# Side-chain requirements of a minibinder for a Paenibacillus SRPBCC protein

A loop tyrosine, with a phenylalanine beside it, marks the binding site on the target, an SRPBCC domain-containing protein from Paenibacillus. The structures here are predicted, and every binding outcome is inferred from them, not measured.

Target sequence: MFLKKKKSASSPGPTPSGKRGLYMTRVFDAPRDELFELFTQGEHMKNWWGPRGYEMTILGQELAPGGFIHYKQQSPEGNVMWGKFTYREIEAPEKLVYANSFADETGKTVRAYFSKDWPLEIVNTVTFEQTEDGRTKLTLQGQPEDAKKAENRVFEALRDHLKQGFTETFDLLDEYIEKRKSQ

Starting binder: EEDDEEFPDEDAGYEPDAPQYSEEQAKAMRILFRIYVRNDKPKLKRFLERYAPLRQKGKYTMWVLGVGTN

The predicted pose of the binder on its target:
């Protein structure tokens, strides 16, 4: 009866750097140039980035290596946090590398409000690969940057929760892509 | 609060530079973070049940994810 078990078409992919890194892939129903724009333009990101129900405000953006996007996220109850991506590499339309961190209201990088052991910065490498049917395969690889031993341990402990959060955020991106098609 | 024996705030003295809107939320996240790091699944279930109205809106889980890699 082993022939009844079908392999899933979607795969989380291996984690070659071992147990520290986050790795995921997902296919989106959009051309590569479009998906890259949805990931890099703040006016698009505010429609899908972050937890469901949160309102994202773009406080500033310089889309260039060494620049950053500075944003505020507000929950339905009015709780607010600030974050930013600091861009490291931008190779449109196929690759984006950025460091994600908490920020204060002025855009200064700060540690997490809930733990001194959460890594200061997580570096994400996102690649965009056009499929033969005109969709886009996105690959995300994330890991702490210059992290202490305790910070790496904490990241590894929360890696599955982080993966689940990206899965939910990417569901919002799917919804945004479909919404754009109906307009 | 000091009489919450099951969910102590072990990091109550931590004073981060990051601004926070609500001390109640920050305390909950400090507690939740410790439960996650320790991988205490029974305690996680009980914590989320106590805070179910906030969890139903996804705020606790998404806050952790929205900072680290979102």
């Amino acid at each position: 009866m082993f022939l009844k078990k079908k392999k899933s078409a979607s795969s989380p992919g291996p984690t070659p750097s071992g147990k520290r890194g986050l790795y995921m892939t997902r296919v989106f129903d959009a051309p590569r140039d479009e998906l890259f724009e949805l990931f890099t333009q703040g006016e698009h990101m505010k429609n899908w980035w972050g937890p469901r129900g949160y309102e994202m405000t773009i406080l500033g953006q310089e889309l260039a290596p060494g620049g950053f996007i500075h944003y505020k996220q507000q929950s339905p109850e009015g709780n607010v946090m600030w974050g930013k991506f600091t861009y490291r590499e931008i190779e449109a339309p196929e690759k984006l590398v950025y460091a994600n961190s908490f920020a204060d209201e002025t855009g200064k990088t700060v540690r997490a409000y809930f733990s001194k052991d959460w890594p200061l910065e997580i570096v994400n490498t996102v690649t965009f690969e056009q499929t033969e049917d005109g969709r886009t395969k996105l690959t995300l690889q994330g890991q702490p940057e210059d992290a202490k031993k305790a910070e790496n341990r904490v990241f590894e402990a929360l890696r599955d929760h982080l993966k689940q959060g990206f899965t939910e955020t990417f569901d919002l991106l799917d919804e945004y892509i479909e919404k754009r098609k109906s307009q | 609060e000091e009489d919450d024996e099951e969910f102590p705030d072990e990091d109550a003295g931590y004073e981060p530079d990051a601004p926070q809107y609500s001390e109640e939320q920050a305390k909950a996240m400090r507690i939740l973070f410790r439960i996650y790091v320790r991988n205490d699944k029974p305690k996680l279930k009980r914590f989320l049940e106590r805070y179910a109205p906030l969890r139903q809106k996804g705020k606790y889980t998404m806050w952790v994810l929205g900072v680290g890699t979102n």

Each trial mutates the working design, the best binder so far, and is compared with it. Only predicted improvements are carried forward.

## 1. A26->K and Q56->D

Binder A26, in helix 1, grazes the target's loop tyrosine, Y113, while Q56, in helix 2, has no stable partner. The pair is predicted to be harmless. The pose shifts, but K26 still only grazes Y113 and D56 remains unengaged.

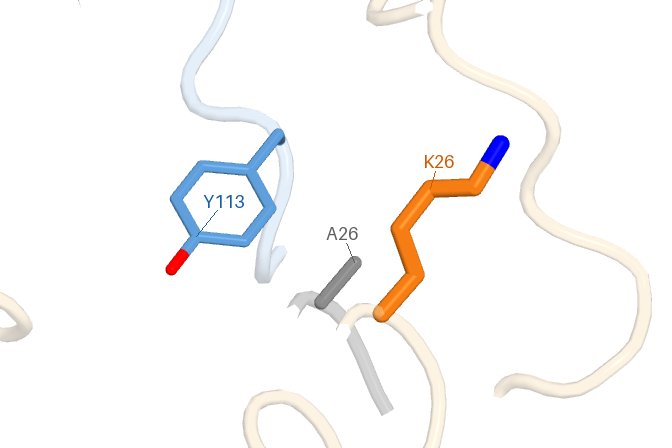
A26->K beside target Y113, with the old side chain gray, the new one orange and target residues blue. The close-ups each come from a single predicted structure, whose polar contacts are dashed; the text goes by what most predictions agree on, which may be fewer bonds.

## 2. Q56->D and G68->P

Binder Q56 is unengaged, and G68, in the tail, brushes target N100. These mutations are predicted to improve binding and are kept. Neither new residue holds the target, but the pose shifts: binder Y60 meets target Q73 and M81, and binder T61 hydrogen-bonds to Y113. Since Q56->D brings no gain in trial 1, proline is the likelier cause, perhaps by stiffening the tail.

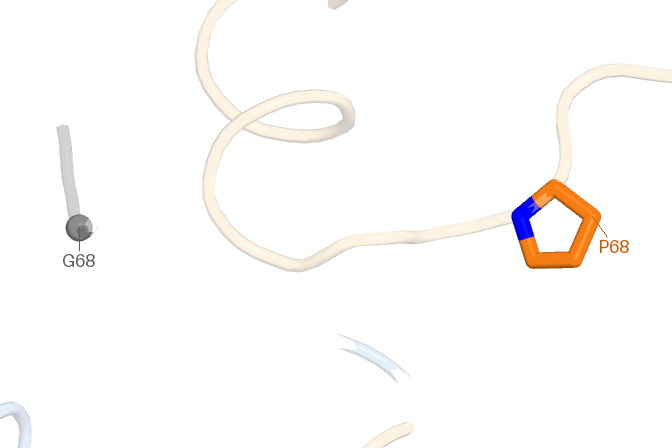
G68->P, with the old binder laid onto the new pose and no target residue close enough to draw.

## 3. A26->K, Y36->M and G58->L

In helix 1, A26 now rests on target Y113, and Y36 touches L158 and hydrogen-bonds to H161. Binder G58 has no partner. Predicted to be helpful, all three enter the working design. Only M36 touches the target, at H161. New hydrogen bonds elsewhere may explain the gain: binder N39 to H161, and binder D56 and K57 to N79.

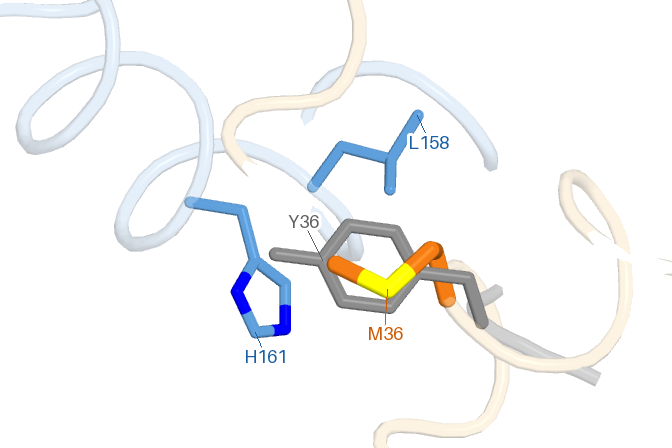
Y36->M beside target L158 and H161.

## 4. Q20->F and W63->V

Binder loop residue Q20 skims the target strand around W82. In helix 2, W63 lies against target W49, G50 and P51 and hydrogen-bonds to T169. The pair is predicted to impair binding severely. F20 packs against W82, but V63 retains only P51. Valine is probably too small to cover the surface that tryptophan spans.

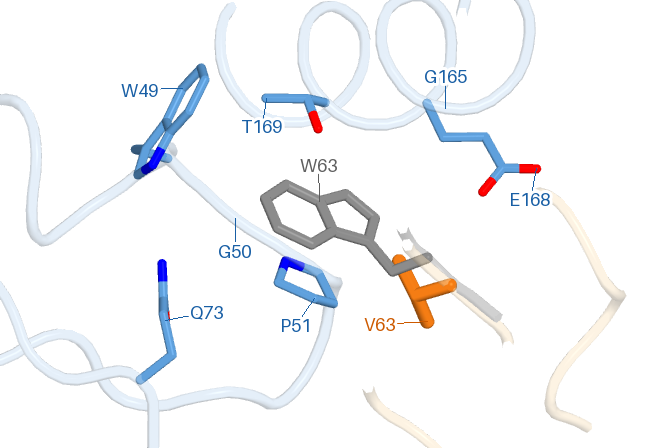
W63->V near target W49, G50, P51 and T169.

## 5. F33->G, Y60->F and T69->Y

Binder F33 touches target F114, S115 and V154; binder Y60 sits among target P51, Y54, Q73 and M81; binder T69 grazes E168. Predicted binding is essentially unchanged. G33 loses most packing, F60 keeps its neighbours without the hydrogen bond to Q73, and Y69 bonds to E168. Gains may offset losses.

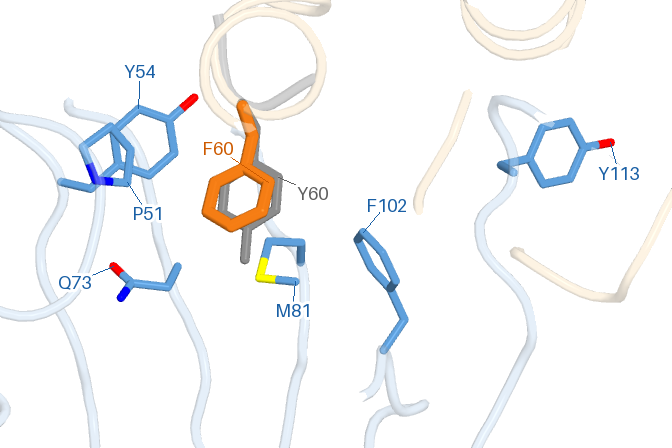
Y60->F among target P51, Y54, Q73 and M81.

## 6. M29->G, N39->Y and K57->S

Binder M29 leans on target Y113, while N39 and K57 hydrogen-bond to target H161 and N79, respectively. The combination is predicted to improve binding and is adopted. Y39 packs against H161, whereas G29 and S57 make only light contact. Removing methionine may free room around Y113, which binder Y14 and K26 now reach, though no mutation is isolated.

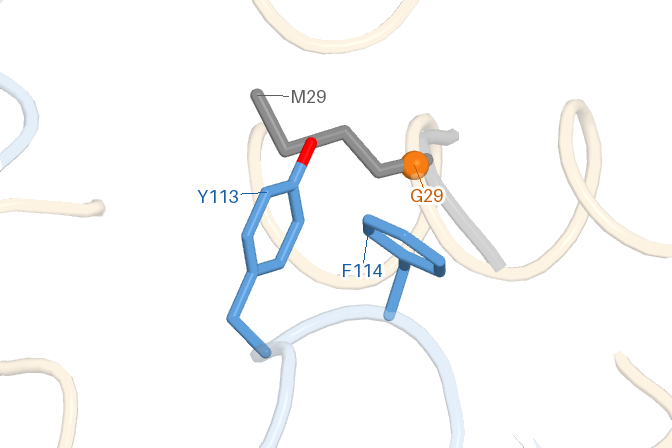
M29->G beside target Y113 and F114.

## 7. Y14->D, Y60->G and V67->N

Binder loop residue Y14 lies along target Y113 to K116 and hydrogen-bonds to the A112 backbone. Binder Y60 occupies the patch around Q73, and V67 brushes target E168. Together the mutations are predicted to be harmful. D14 keeps only K116, G60 makes just a backbone bond to target Y54, and N67 grazes Q164. Losing both aromatic rings is the probable cost.

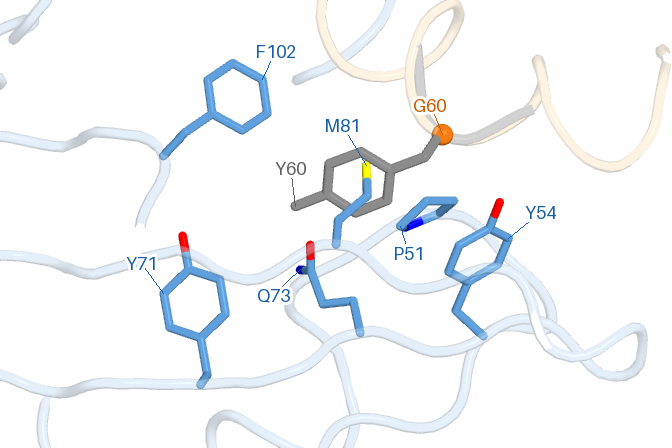
Y60->G among target P51, Y54, Q73 and M81.

## 8. Q20->M, F33->D and G66->E

Binder Q20 contacts target W82, F33 covers target F114, S115 and V154, and G66 lies lightly against target H161, Q164 and G165. This set is predicted to be very harmful. No reliable pose emerges, so contacts cannot explain the result. Aspartate may be costly on a hydrophobic patch, or glutamate may crowd the target helix.

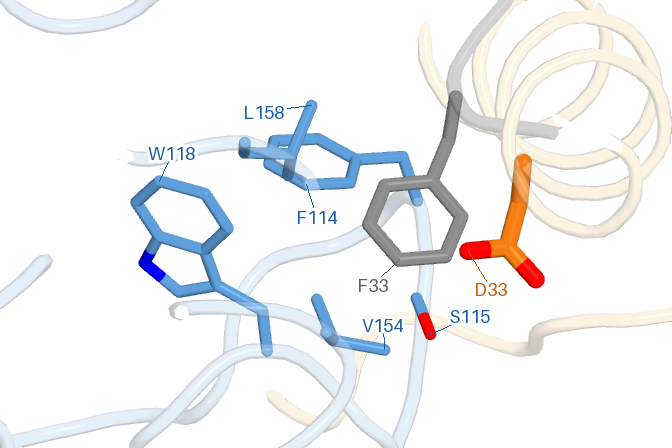
F33->D laid onto the earlier pose, near target F114, W118, V154 and L158.

## 9. Q20->L, G29->F and T61->F

Binder Q20 meets target W82, G29 skims target Y113 and F114, and T61 packs against both, hydrogen-bonding to Y113. The mutations are predicted to impair binding. L20 keeps W82, F29 reaches Y113, and F61 adds target M81 and F102 but loses the hydrogen bond. That loss, or crowding around Y113, may outweigh the extra packing.

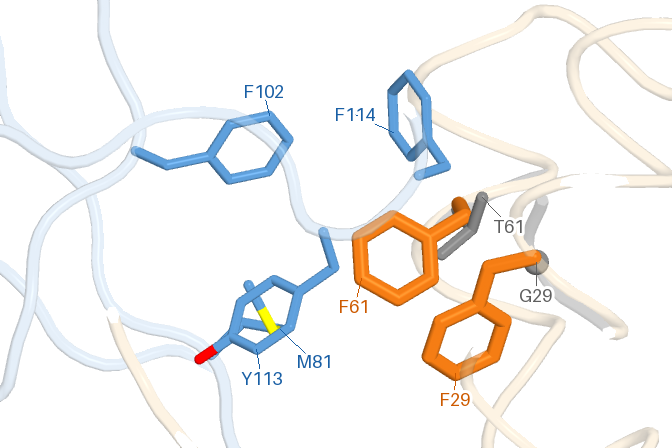
T61->F and G29->F near target M81, F102, Y113 and F114.

## 10. Y39->F and V67->A

Binder Y39 rests on target H161, and V67 hardly reaches target E168. Trimming both is predicted to be harmless. F39 keeps H161 and adds D160, while A67 remains peripheral, suggesting that the Y39 hydroxyl is dispensable.

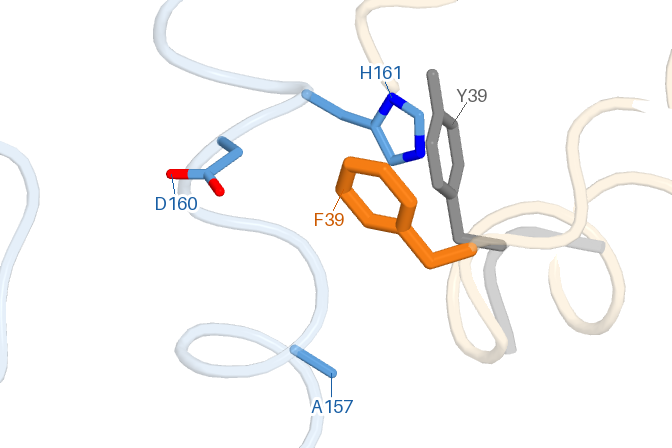
Y39->F beside target A157, D160 and H161.

## 11. Y14->Q and L58->Y

Binder Y14 spans the target loop from A112 to K116, whereas L58 only brushes target Y113. Predicted binding is greatly impaired. Q14 merely grazes K116, and Y58 finds no stable partner. The salt bridge from binder R34 to target D117 also disappears. As in trial 7, losing the ring at position 14 probably matters.

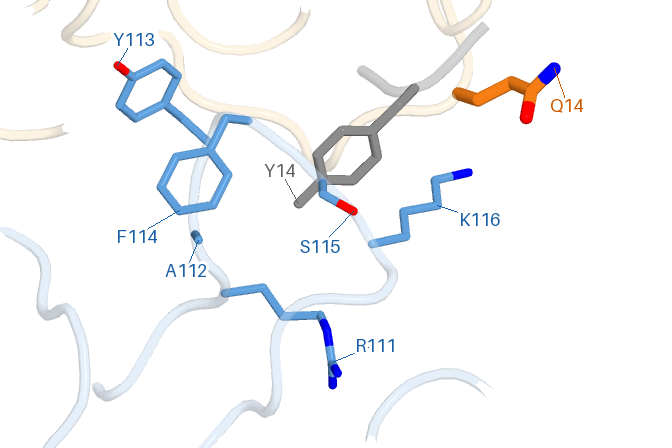
Y14->Q along target R111 to K116.

## 12. Y14->F, Q25->F and L65->P

Binder Y14 bonds to the target A112 backbone, Q25 skims target N79 and Y113, and L65 contacts target F114 and W118. The trio is predicted to be harmful. F14 retains much of the packing without the hydrogen bond, F25 meets Y113, and P65 loses F114. Either the missing hydroxyl or proline's disturbance of helix 2 could be responsible.

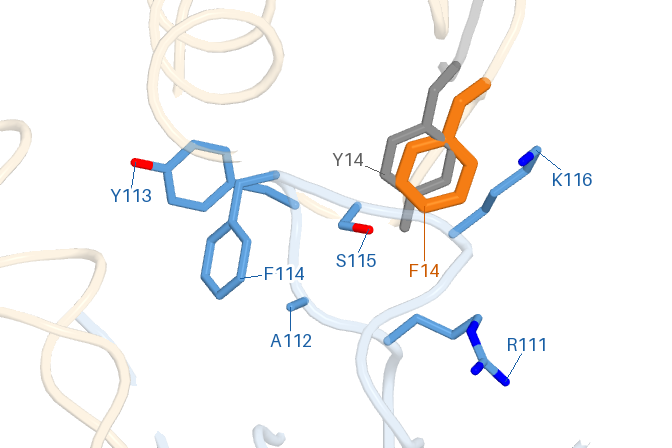
Y14->F along target R111 to K116.

## 13. A18->G, M36->L and D56->S

Binder A18 grazes target Y113, and M36 touches target H161. Binder D56 sits against the like-charged E77, its backbone bonded to N79. Little change in binding is predicted. G18 and L36 make only faint contacts, and S56 touches E77 without the N79 bond. Relief of repulsion may balance the lost interactions.

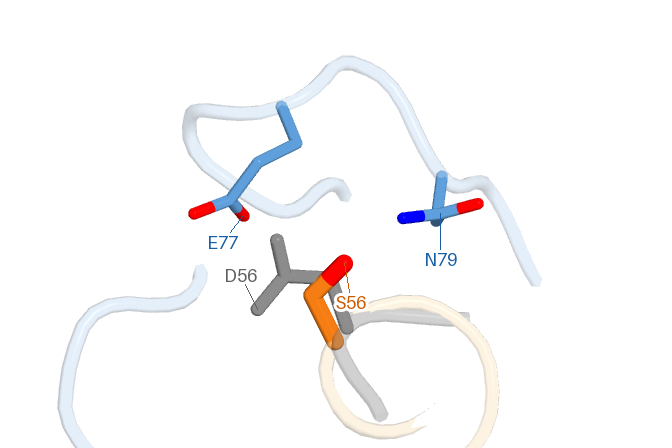
D56->S beside target E77 and N79.

## 14. S57->K and T61->Q

In helix 2, S57 brushes target N79, and T61 engages target Y113 and F114. The pair is predicted to be harmless. K57 regains its bond to N79, and Q61 preserves both the packing and the Y113 hydrogen bond, so another polar side chain can apparently do threonine's job.

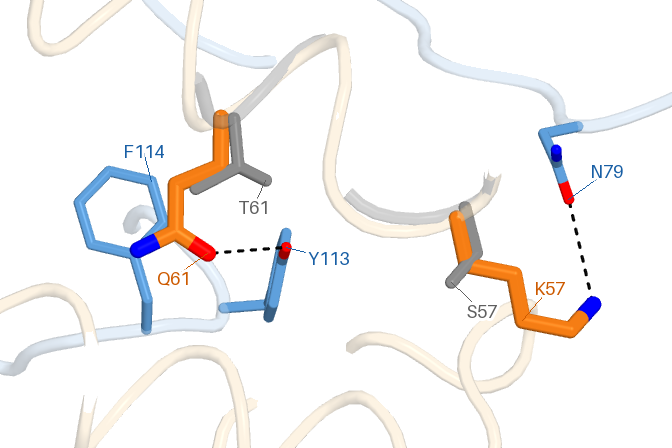
T61->Q and S57->K near target N79, Y113 and F114.

## 15. Y14->W and V37->Y

Binder Y14 holds the target loop, while V37, in helix 1, touches target V154 and L158. Predicted binding holds steady. W14 packs against R111, S115 and K116 and bonds to the A112 and Y113 backbones, while Y37 meets V154 and A157. Like tyrosine, tryptophan combines an aromatic face with a hydrogen-bond donor, which may explain the tolerance.

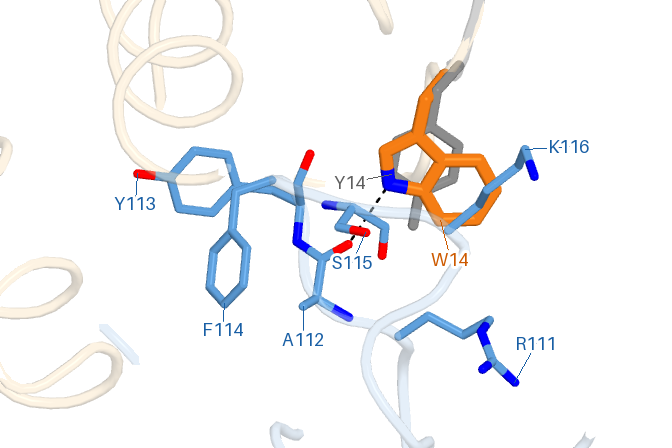
Y14->W along target R111 to K116.

## 16. F33->I, R34->I and V64->A

Binder F33 contacts target F114, S115 and V154, R34 pairs with target D117, and V64 nestles against target F102, F114 and W118. These mutations are predicted to be harmless. I34 loses the salt bridge and A64 most of its packing, but I33 reaches W118 and L158, possibly compensating.

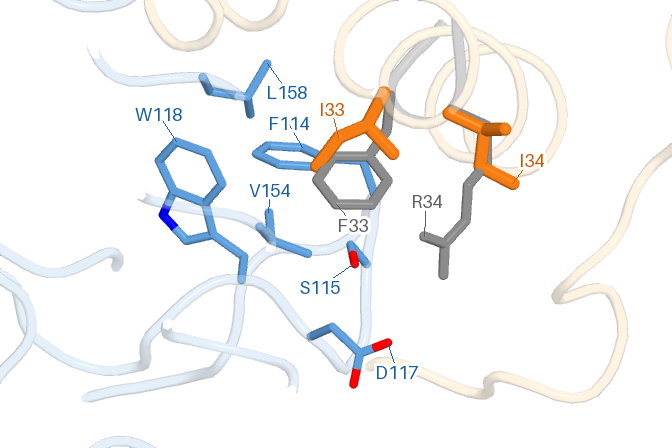
F33->I and R34->I near target F114, D117, W118 and L158.

## 17. Q20->F and R34->W

Binder Q20 lies on target W82, and R34 forms its salt bridge with target D117. The predicted effect is neutral. F20 keeps W82, while W34 only skims D117 and V154. The salt bridge again seems dispensable, and tolerance of F20 points to W63->V as the damaging mutation in trial 4.

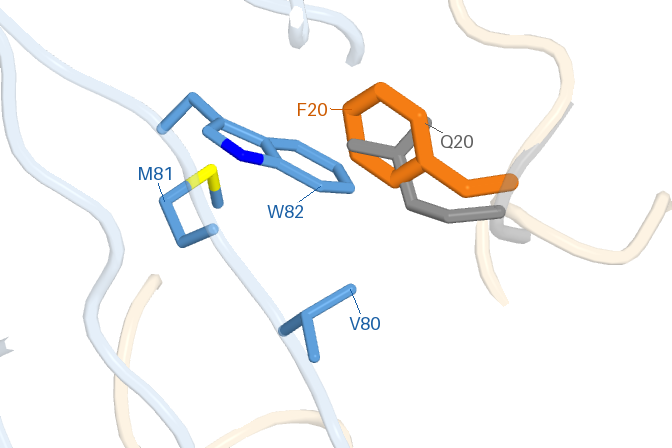
Q20->F beside target V80, M81 and W82.

## What the target favors

The best design comes from trial 6 and carries A26->K, M29->G, Y36->M, N39->Y, Q56->D, K57->S, G58->L and G68->P. It has a confidently modelled interface and is predicted to bind far better than the start.

Final binder: EEDDEEFPDEDAGYEPDAPQYSEEQKKAGRILFRIMVRYDKPKLKRFLERYAPLRDSLKYTMWVLGVPTN

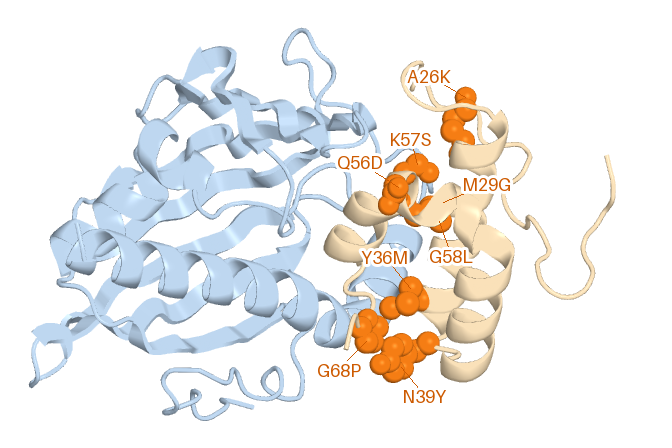
The final complex, with the target pale blue, the binder pale orange and side chains that differ from the start as orange spheres.

The predictions favor aromatic anchors on the binder: tyrosine or tryptophan at position 14, packing along the target's Y113 loop and bonding to its backbone, and tryptophan at 63 against target W49 to P51. A ring at binder position 60 appears to suit target Q73 and M81, and threonine or glutamine at 61 supplies a hydrogen bond to Y113. Binder positions 20, 34 and 37 tolerate substitution, and 33 accepts isoleucine or even glycine.

Because the mutations come in groups, individual assignments remain inferences. With that limit, the predictions disfavor small or nonaromatic residues at the anchors, acids at 33 and 66 together, bulky rings at both 29 and 61, and possibly proline at 65.